Q: The target is the damage-inducible protein YebG, from Gammaproteobacteria.

Target sequence: MAVEIEYVVVRNGEKKMTFASKKEAEAWDKMLDMAEALSDWLAESPVELDEAQREALGLFFAERKEDLQNLLRGGKRPDPEPKKTKGELKAVDAA

Starting minibinder: GGSSSREKYKRKREALDLLEVLIDILQYMYDGAVADYRRVRAALAAAGGSDPELREQARALREEIEEARNLIDMLREAYREIRND

In silico complex, binder last:
């Protein structure tokens, strides 16, 4: 089959990522909302971080929101989970 | 030595406390990613080294480990600067 369907997450007019599944695209878009909220929250903190640093922290935490929630809620270390692909379109390595 | 000095001390302490929490969370996530990476590498070796899904998972985990390390280093430097200020 030569036809592929892609779902593109667009934020502020910029294409950010593409996915084969609408559900994955919507989940990533929701994750990016959280990343932005976390970055904005860090900007209100007493720690002086530049915009790039806050965005990097916000994105990292948002991508790992379950780990963050479990740690904050119970202090319990979550079990390792199967790692998901980050939703990039990538050529499969030849090996 | 008025309220300005006391206010600066309070913000300094709050910043250090926040940085400690953030570093602890990042370290936890880093350790989990390293453990996942080792499992994926072992599974990849058991599958003959060429499973494309396992190879991509290993690559993504390596990237995550590097990102977490960079963030931890960044926050540790901020911590040192504030503590020494």

A: Every structure and binding outcome here is computed, and none is measured.

Q: The first candidate is E14R+D36L, in the binder's first helix. The start has no reliable pose, so neither old residue has defined contacts. Would it bind better or worse?

A: Better, by prediction, and it becomes the reference. Leu36 lies against target Pro80, Glu81 and Pro82, while Arg14 grazes target Pro46. Leucine plausibly suits proline rings better than aspartate does, though neither mutation is tested alone.

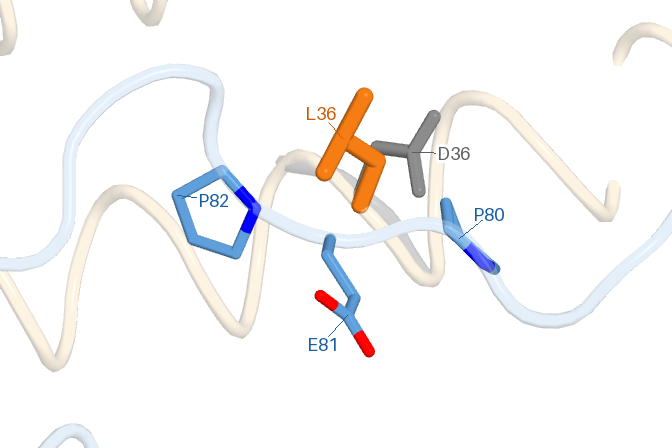
D36L beside target Pro80, Glu81 and Pro82, with the old side chain gray, the new one orange and target residues blue. These views use one predicted model apiece and draw its polar contacts as dashes; the text follows the consensus of the predictions, so the two can differ.

Q: Rank R14N+A47P against the reference. Binder Arg14 brushes target Pro46, and Ala47 has no lasting contact.

A: The reference is predicted to bind more strongly. The candidate has no dependable pose, perhaps because proline disrupts the first helix.

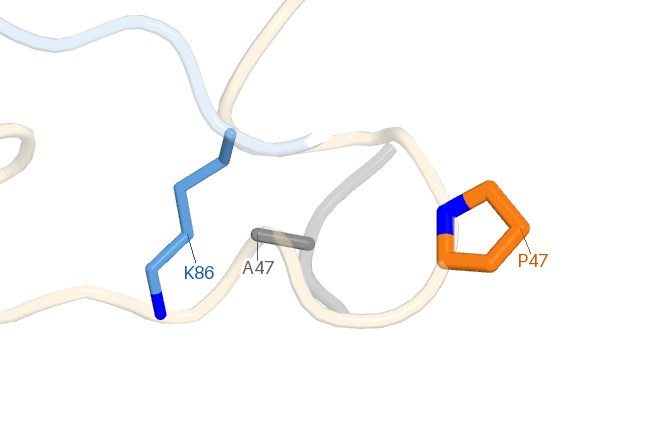
A47P near target Lys86.

Q: Characterise E53H+E64R, in the second helix. Binder Glu53 grazes target Lys84; Glu64 touches target Phe60, forms salt bridges with Arg64 and Arg77, and sits near Asp67.

A: Predicted binding is severely impaired, with no settled pose. Placing arginine opposite two target arginines probably swaps attraction for repulsion, although E53H may contribute.

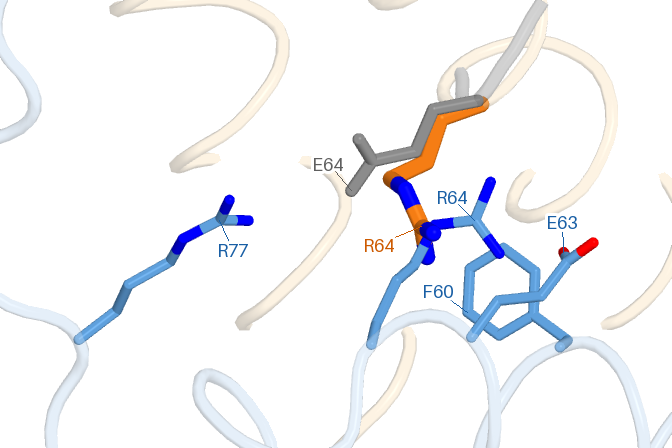
E64R with target Phe60, Glu63, Arg64 and Arg77.

Q: Does Y28F+L71P improve recognition? Binder Tyr28 rests on target Leu71 and Lys76, and the binder's own Leu71 on target Ala56, Leu57 and Phe60.

A: No, predicted recognition worsens sharply, and the pose becomes uncertain. Proline is the likelier cause, since it both removes a hydrophobic side chain and strains the helix.

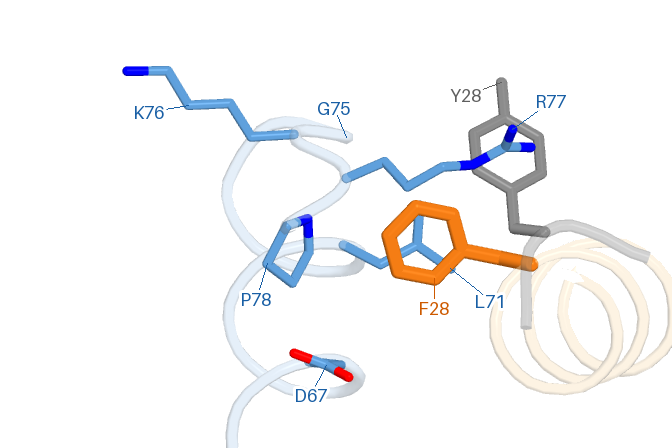
Y28F with target Leu71, Lys76 and Arg77.

Q: Does D51F+A68T gain or lose affinity? Binder Asp51, in a loop, has no regular partner; Ala68 sits against target Phe60.

A: It loses much of its predicted affinity and has no reliable pose. Branched threonine may crowd the target's ring, but the loop mutation could also matter.

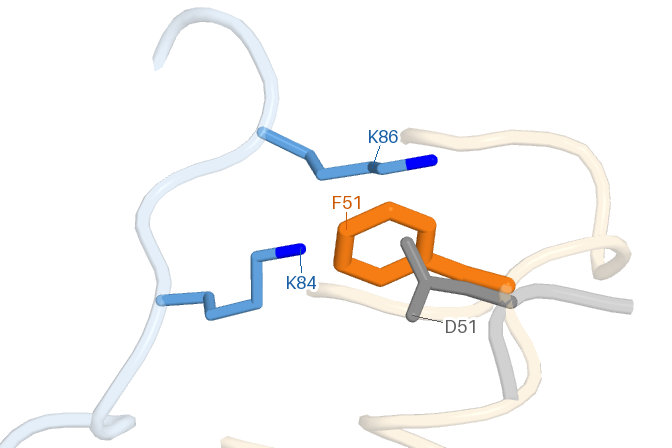
D51F near target Lys84 and Lys86.

Q: What is the effect of Y30R+E81N? Neither binder residue consistently touches the target.

A: Favourable: predicted binding improves, and this becomes the reference. The new residues make no lasting contacts either. The pose shifts, taking binder Arg39 and Val40 off target Pro82 and breaking binder Gln57's hydrogen bond to the target's Lys83 backbone. The contacts do not explain the gain.

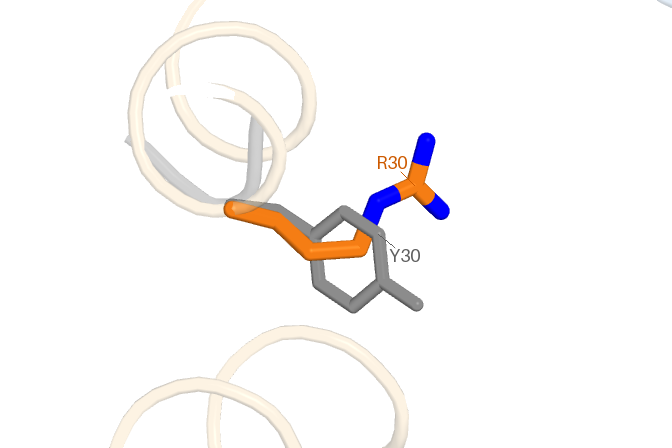
Y30R, with no target residue near enough to draw.

Q: Would R11N+E64L bind better or worse? Binder Arg11 lies on target Pro46; Glu64 touches target Phe60 and pairs with Arg64.

A: Far worse in the prediction, with no trustworthy pose. Leucine cannot form the salt bridge and asparagine has less reach toward the proline, but their effects cannot be separated.

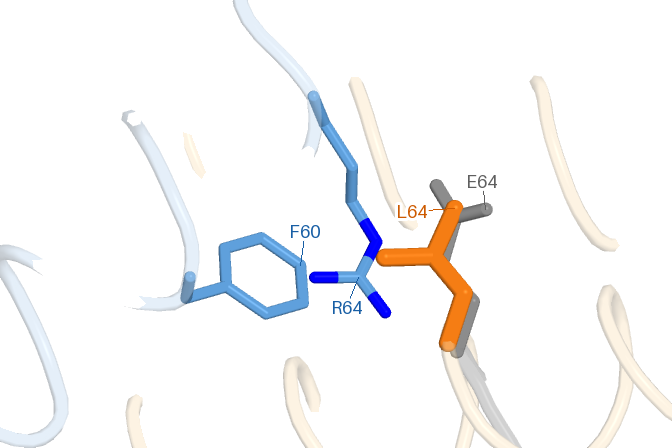
E64L with target Phe60 and Arg64.

Q: Rank Y28V+I82Q against the reference. Binder Tyr28 now rests on target Leu71 and Arg77, while Ile82 has no stable contact.

A: The candidate appears far stronger in the prediction and becomes the reference. Val28 keeps the contact with target Leu71. Gln82 hydrogen-bonds to the backbone of target Pro46 and Glu48 and lies against Val47 and Glu48. Binder Leu18 also reaches target Trp41, though binder Asp85 nears the like-charged Glu48. Glutamine's amide may anchor this target loop as isoleucine cannot, but the pair shares the credit.

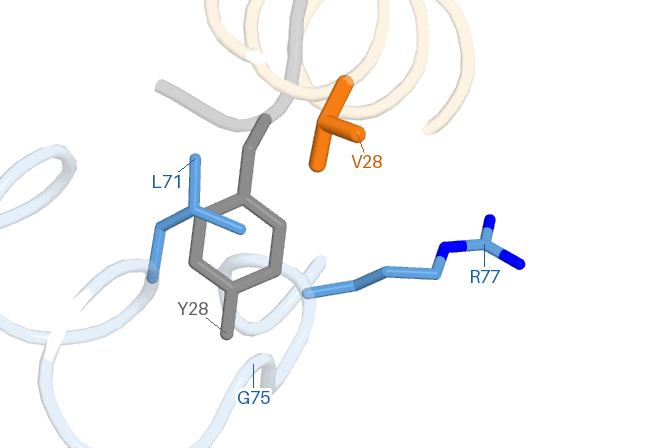
Y28V with target Leu71, Gly75 and Arg77.

Q: Characterise I25A+L71V. Binder Ile25 touches target Phe61 and Leu71; binder Leu71 covers target Ala56, Leu57 and Phe60.

A: Predicted binding is badly impaired, and no clear pose emerges. Both side chains shrink, probably leaving gaps against the hydrophobic surface.

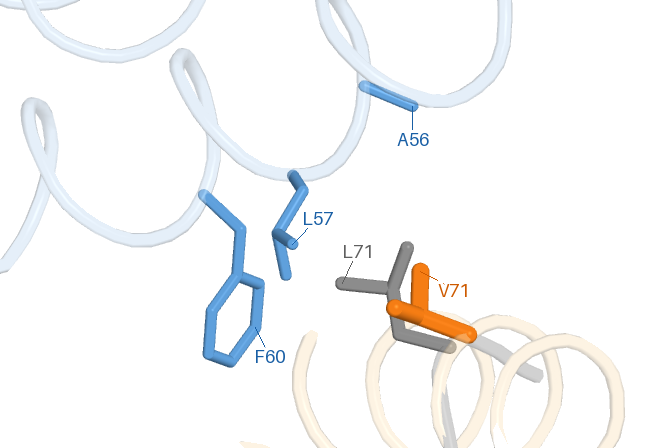
L71V with target Ala56, Leu57 and Phe60.

Q: Does V28F+M29F improve recognition? Binder Val28 meets target Leu71, and Met29 meets target Phe60, Phe61 and Arg64.

A: No; predicted recognition is about the same, so the reference stays. Both rings keep those contacts. Phe28 adds target Arg77, including a backbone hydrogen bond, and Phe29 adds target Asp67 and Leu68. Binder Glu67 loses its salt bridge to target Arg64, which may offset the extra packing.

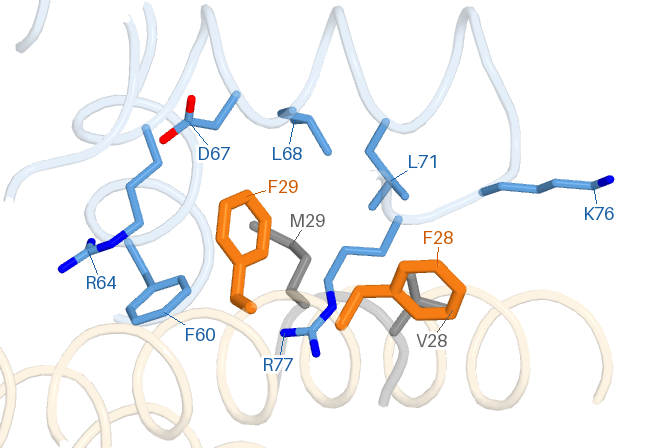
V28F+M29F with target Phe60, Arg64, Asp67, Leu68, Leu71 and Arg77.

Q: Does L18A+L75H gain or lose affinity? Binder Leu18 contacts target Trp41 and Val47, and Leu75 contacts target Leu49 and Leu57.

A: It loses predicted affinity heavily, leaving the pose unresolved. Alanine is probably too short, and histidine too polar, for these greasy partners.

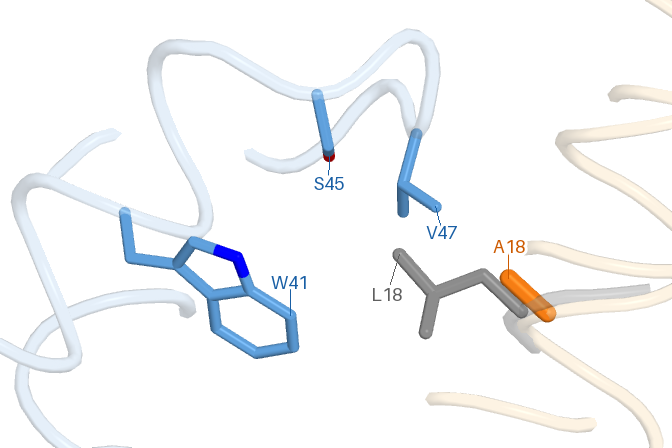
L18A with target Trp41, Ser45 and Val47.

Q: What is the effect of L71Y+A78L? Binder Leu71 sits on target Ala56, Leu57 and Phe60; Ala78 just reaches target Glu48 and Leu49.

A: Unfavourable: predicted binding suffers greatly. Tyr71 keeps those partners and hydrogen-bonds to the target's Ala56 backbone, and Leu78 meets target Leu49. However, binder Leu75 loses target Leu49 and Leu57, suggesting that the added bulk displaces a useful neighbour.

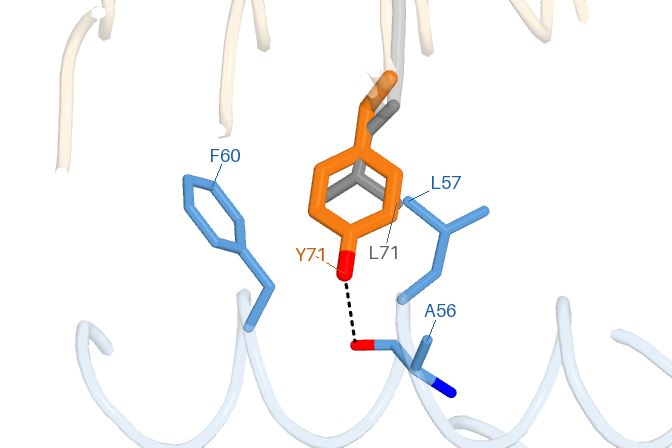
L71Y with target Ala56, Leu57 and Phe60.

Q: Would A15Y+E67Y bind better or worse? Binder Ala15 nestles against target Pro46 and Val47; Glu67 touches target Phe60 and pairs with Arg64, near Glu63.

A: Much worse, as modelled, with no dependable pose. Tyrosine may not fit in alanine's space, and at 67 it gives up a salt bridge.

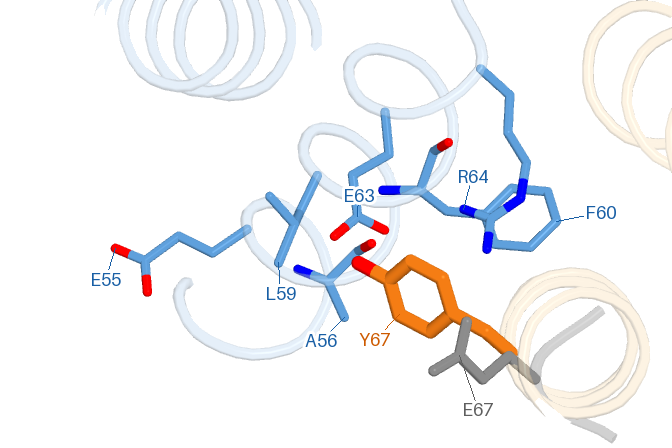
E67Y with target Phe60, Glu63 and Arg64.

Q: Rank E64M+D85S against the reference. Binder Glu64 touches target Phe60 and pairs with Arg64, near Asp67; binder Asp85 lies close to target Glu48.

A: They look equivalent in the prediction, so the reference stays. Met64 still lies against target Phe60 and Arg64, Ser85 has no regular contact, and binder Leu36 leaves target Pro80. The salt bridge seems dispensable here, perhaps because packing survives and two like-charge pairings disappear.

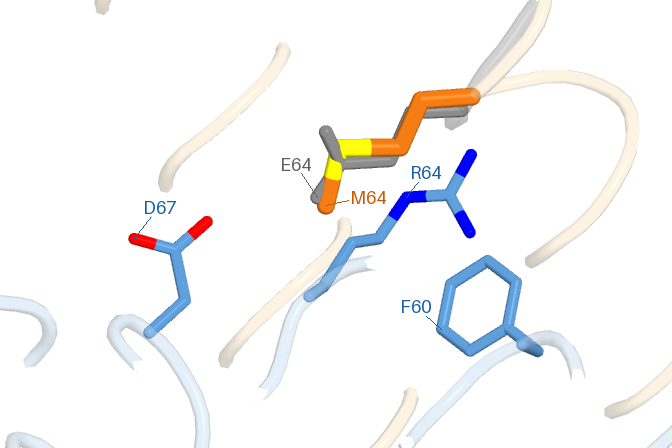
E64M with target Phe60, Arg64 and Asp67.

Q: Characterise R39I+E64D. Binder Arg39 rests on target Pro82 in this reference, and Glu64 on target Phe60 and Arg64.

A: Predicted binding is impaired. Asp64 keeps the salt bridge but loses the packing, Ile39 has no lasting contact, and binder Leu36 leaves target Pro80. Both replacements may be too short, so charge alone seems insufficient.

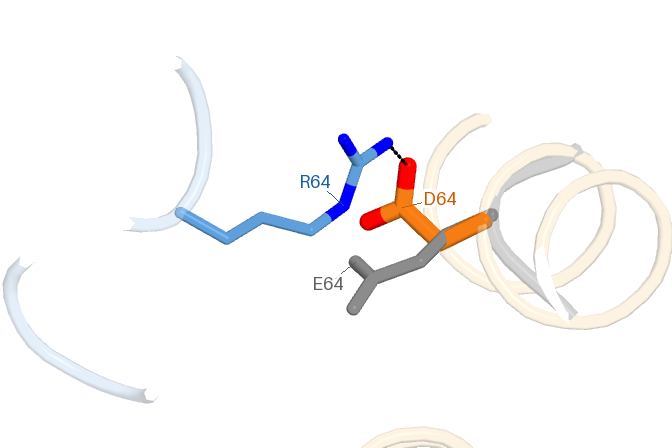
E64D with target Arg64.

Q: Does L22Y+L26I improve recognition? Binder Leu22 touches target Phe61, and Leu26 touches both Phe60 and Phe61.

A: No, predicted recognition worsens. Ile26 keeps both rings, but Tyr22 meets target Leu42 instead. Binder Leu18 trades target Trp41 for Pro46, and binder Glu64 leaves target Phe60. The larger tyrosine may be unsettling the fit.

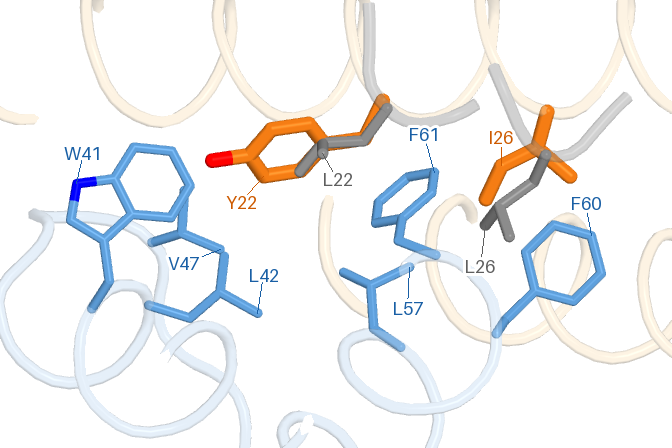
L22Y+L26I with target Trp41, Leu42, Phe60 and Phe61.

Q: Does L26Y+Q82L gain or lose affinity? Binder Leu26 lies on target Phe60 and Phe61; Gln82 bonds to the target backbone at Pro46 and Glu48.

A: It loses substantial predicted affinity, and no firm pose remains. Leucine's side chain cannot make those hydrogen bonds, and tyrosine may crowd the rings.

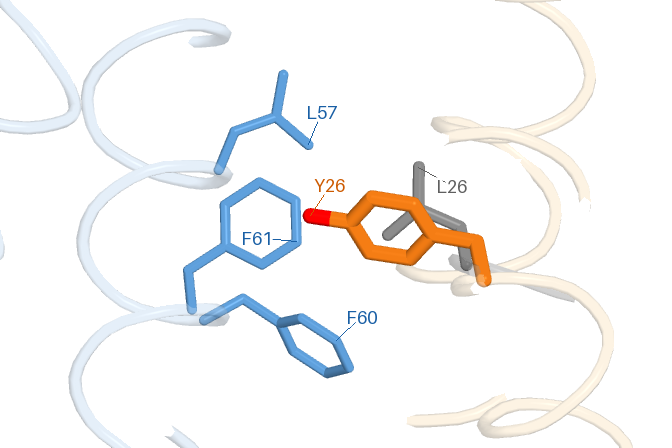
L26Y with target Leu57, Phe60 and Phe61.

Q: What is the effect of A15Q+E64K? Binder Ala15 touches target Pro46 and Val47, and Glu64 pairs with target Arg64 beside Phe60.

A: Unfavourable: predicted binding falls steeply, without a reliable pose. This echoes both the earlier enlargement at 15 and the earlier positive charge at 64, so crowding and repulsion are each plausible.

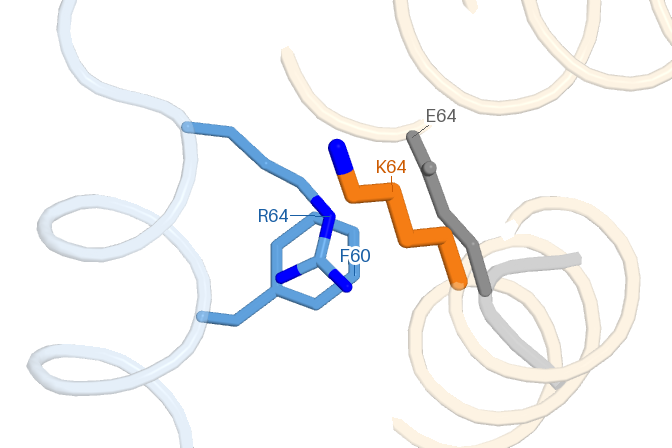
E64K with target Phe60 and Arg64.

Q: Would L26Y+E67Y bind better or worse? Binder Leu26 contacts target Phe60 and Phe61; Glu67 contacts target Phe60 and Arg64.

A: Far worse by prediction, with no settled pose. Two tyrosines may overfill the space around target Phe60. Each has appeared in another weakened pair, but neither is tested alone.

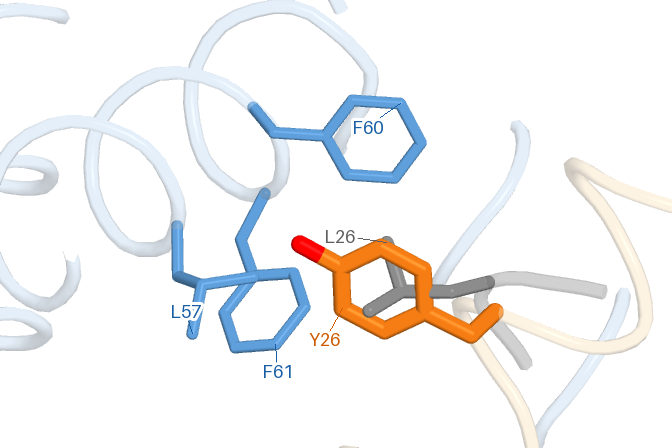
L26Y beside target Leu57, Phe60 and Phe61.

Q: Which design is best overall?

A: The one carrying E14R+D36L, Y30R+E81N and Y28V+I82Q. It has a confidently modelled interface and is predicted to bind far better than the start.

Final sequence: GGSSSREKYKRKRRALDLLEVLIDILQVMRDGAVALYRRVRAALAAAGGSDPELREQARALREEIEEARNLIDMLREAYRNQRND

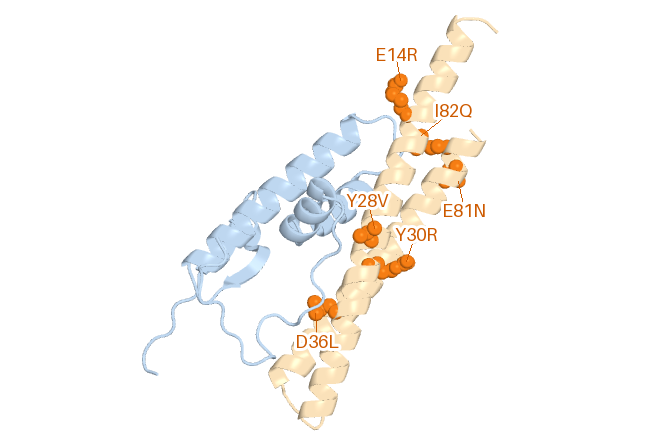
The final complex, with the target pale blue, the binder pale orange and side chains changed from the start as orange spheres.

Q: What does this target want from a binder?

A: The predictions favor a closely fitted hydrophobic face. Binder Leu22, Ile25, Leu26, Met29, Ala68 and Leu71 gather around target Phe60 and Phe61, while Leu18 and Leu75 cover target Trp41, Val47, Leu49 and Leu57. Medium aliphatic side chains suit most of these positions, with alanine at 15 and 68. Positions 28 and 29 tolerate phenylalanine together, without a gain.

At the edges, the predictions favor glutamine at binder position 82 for the target's loop backbone, and Leu36 and Arg39 against target Pro82. Binder Glu64 and Glu67 pair with target Arg64, although methionine at 64, alongside D85S, does about as well.

They disfavor proline within the helices, positive charge at 64, shrinking the hydrophobic core, and tyrosine at 15, 22, 26, 67 or 71. All mutations come in pairs, so these single-position preferences remain inferences.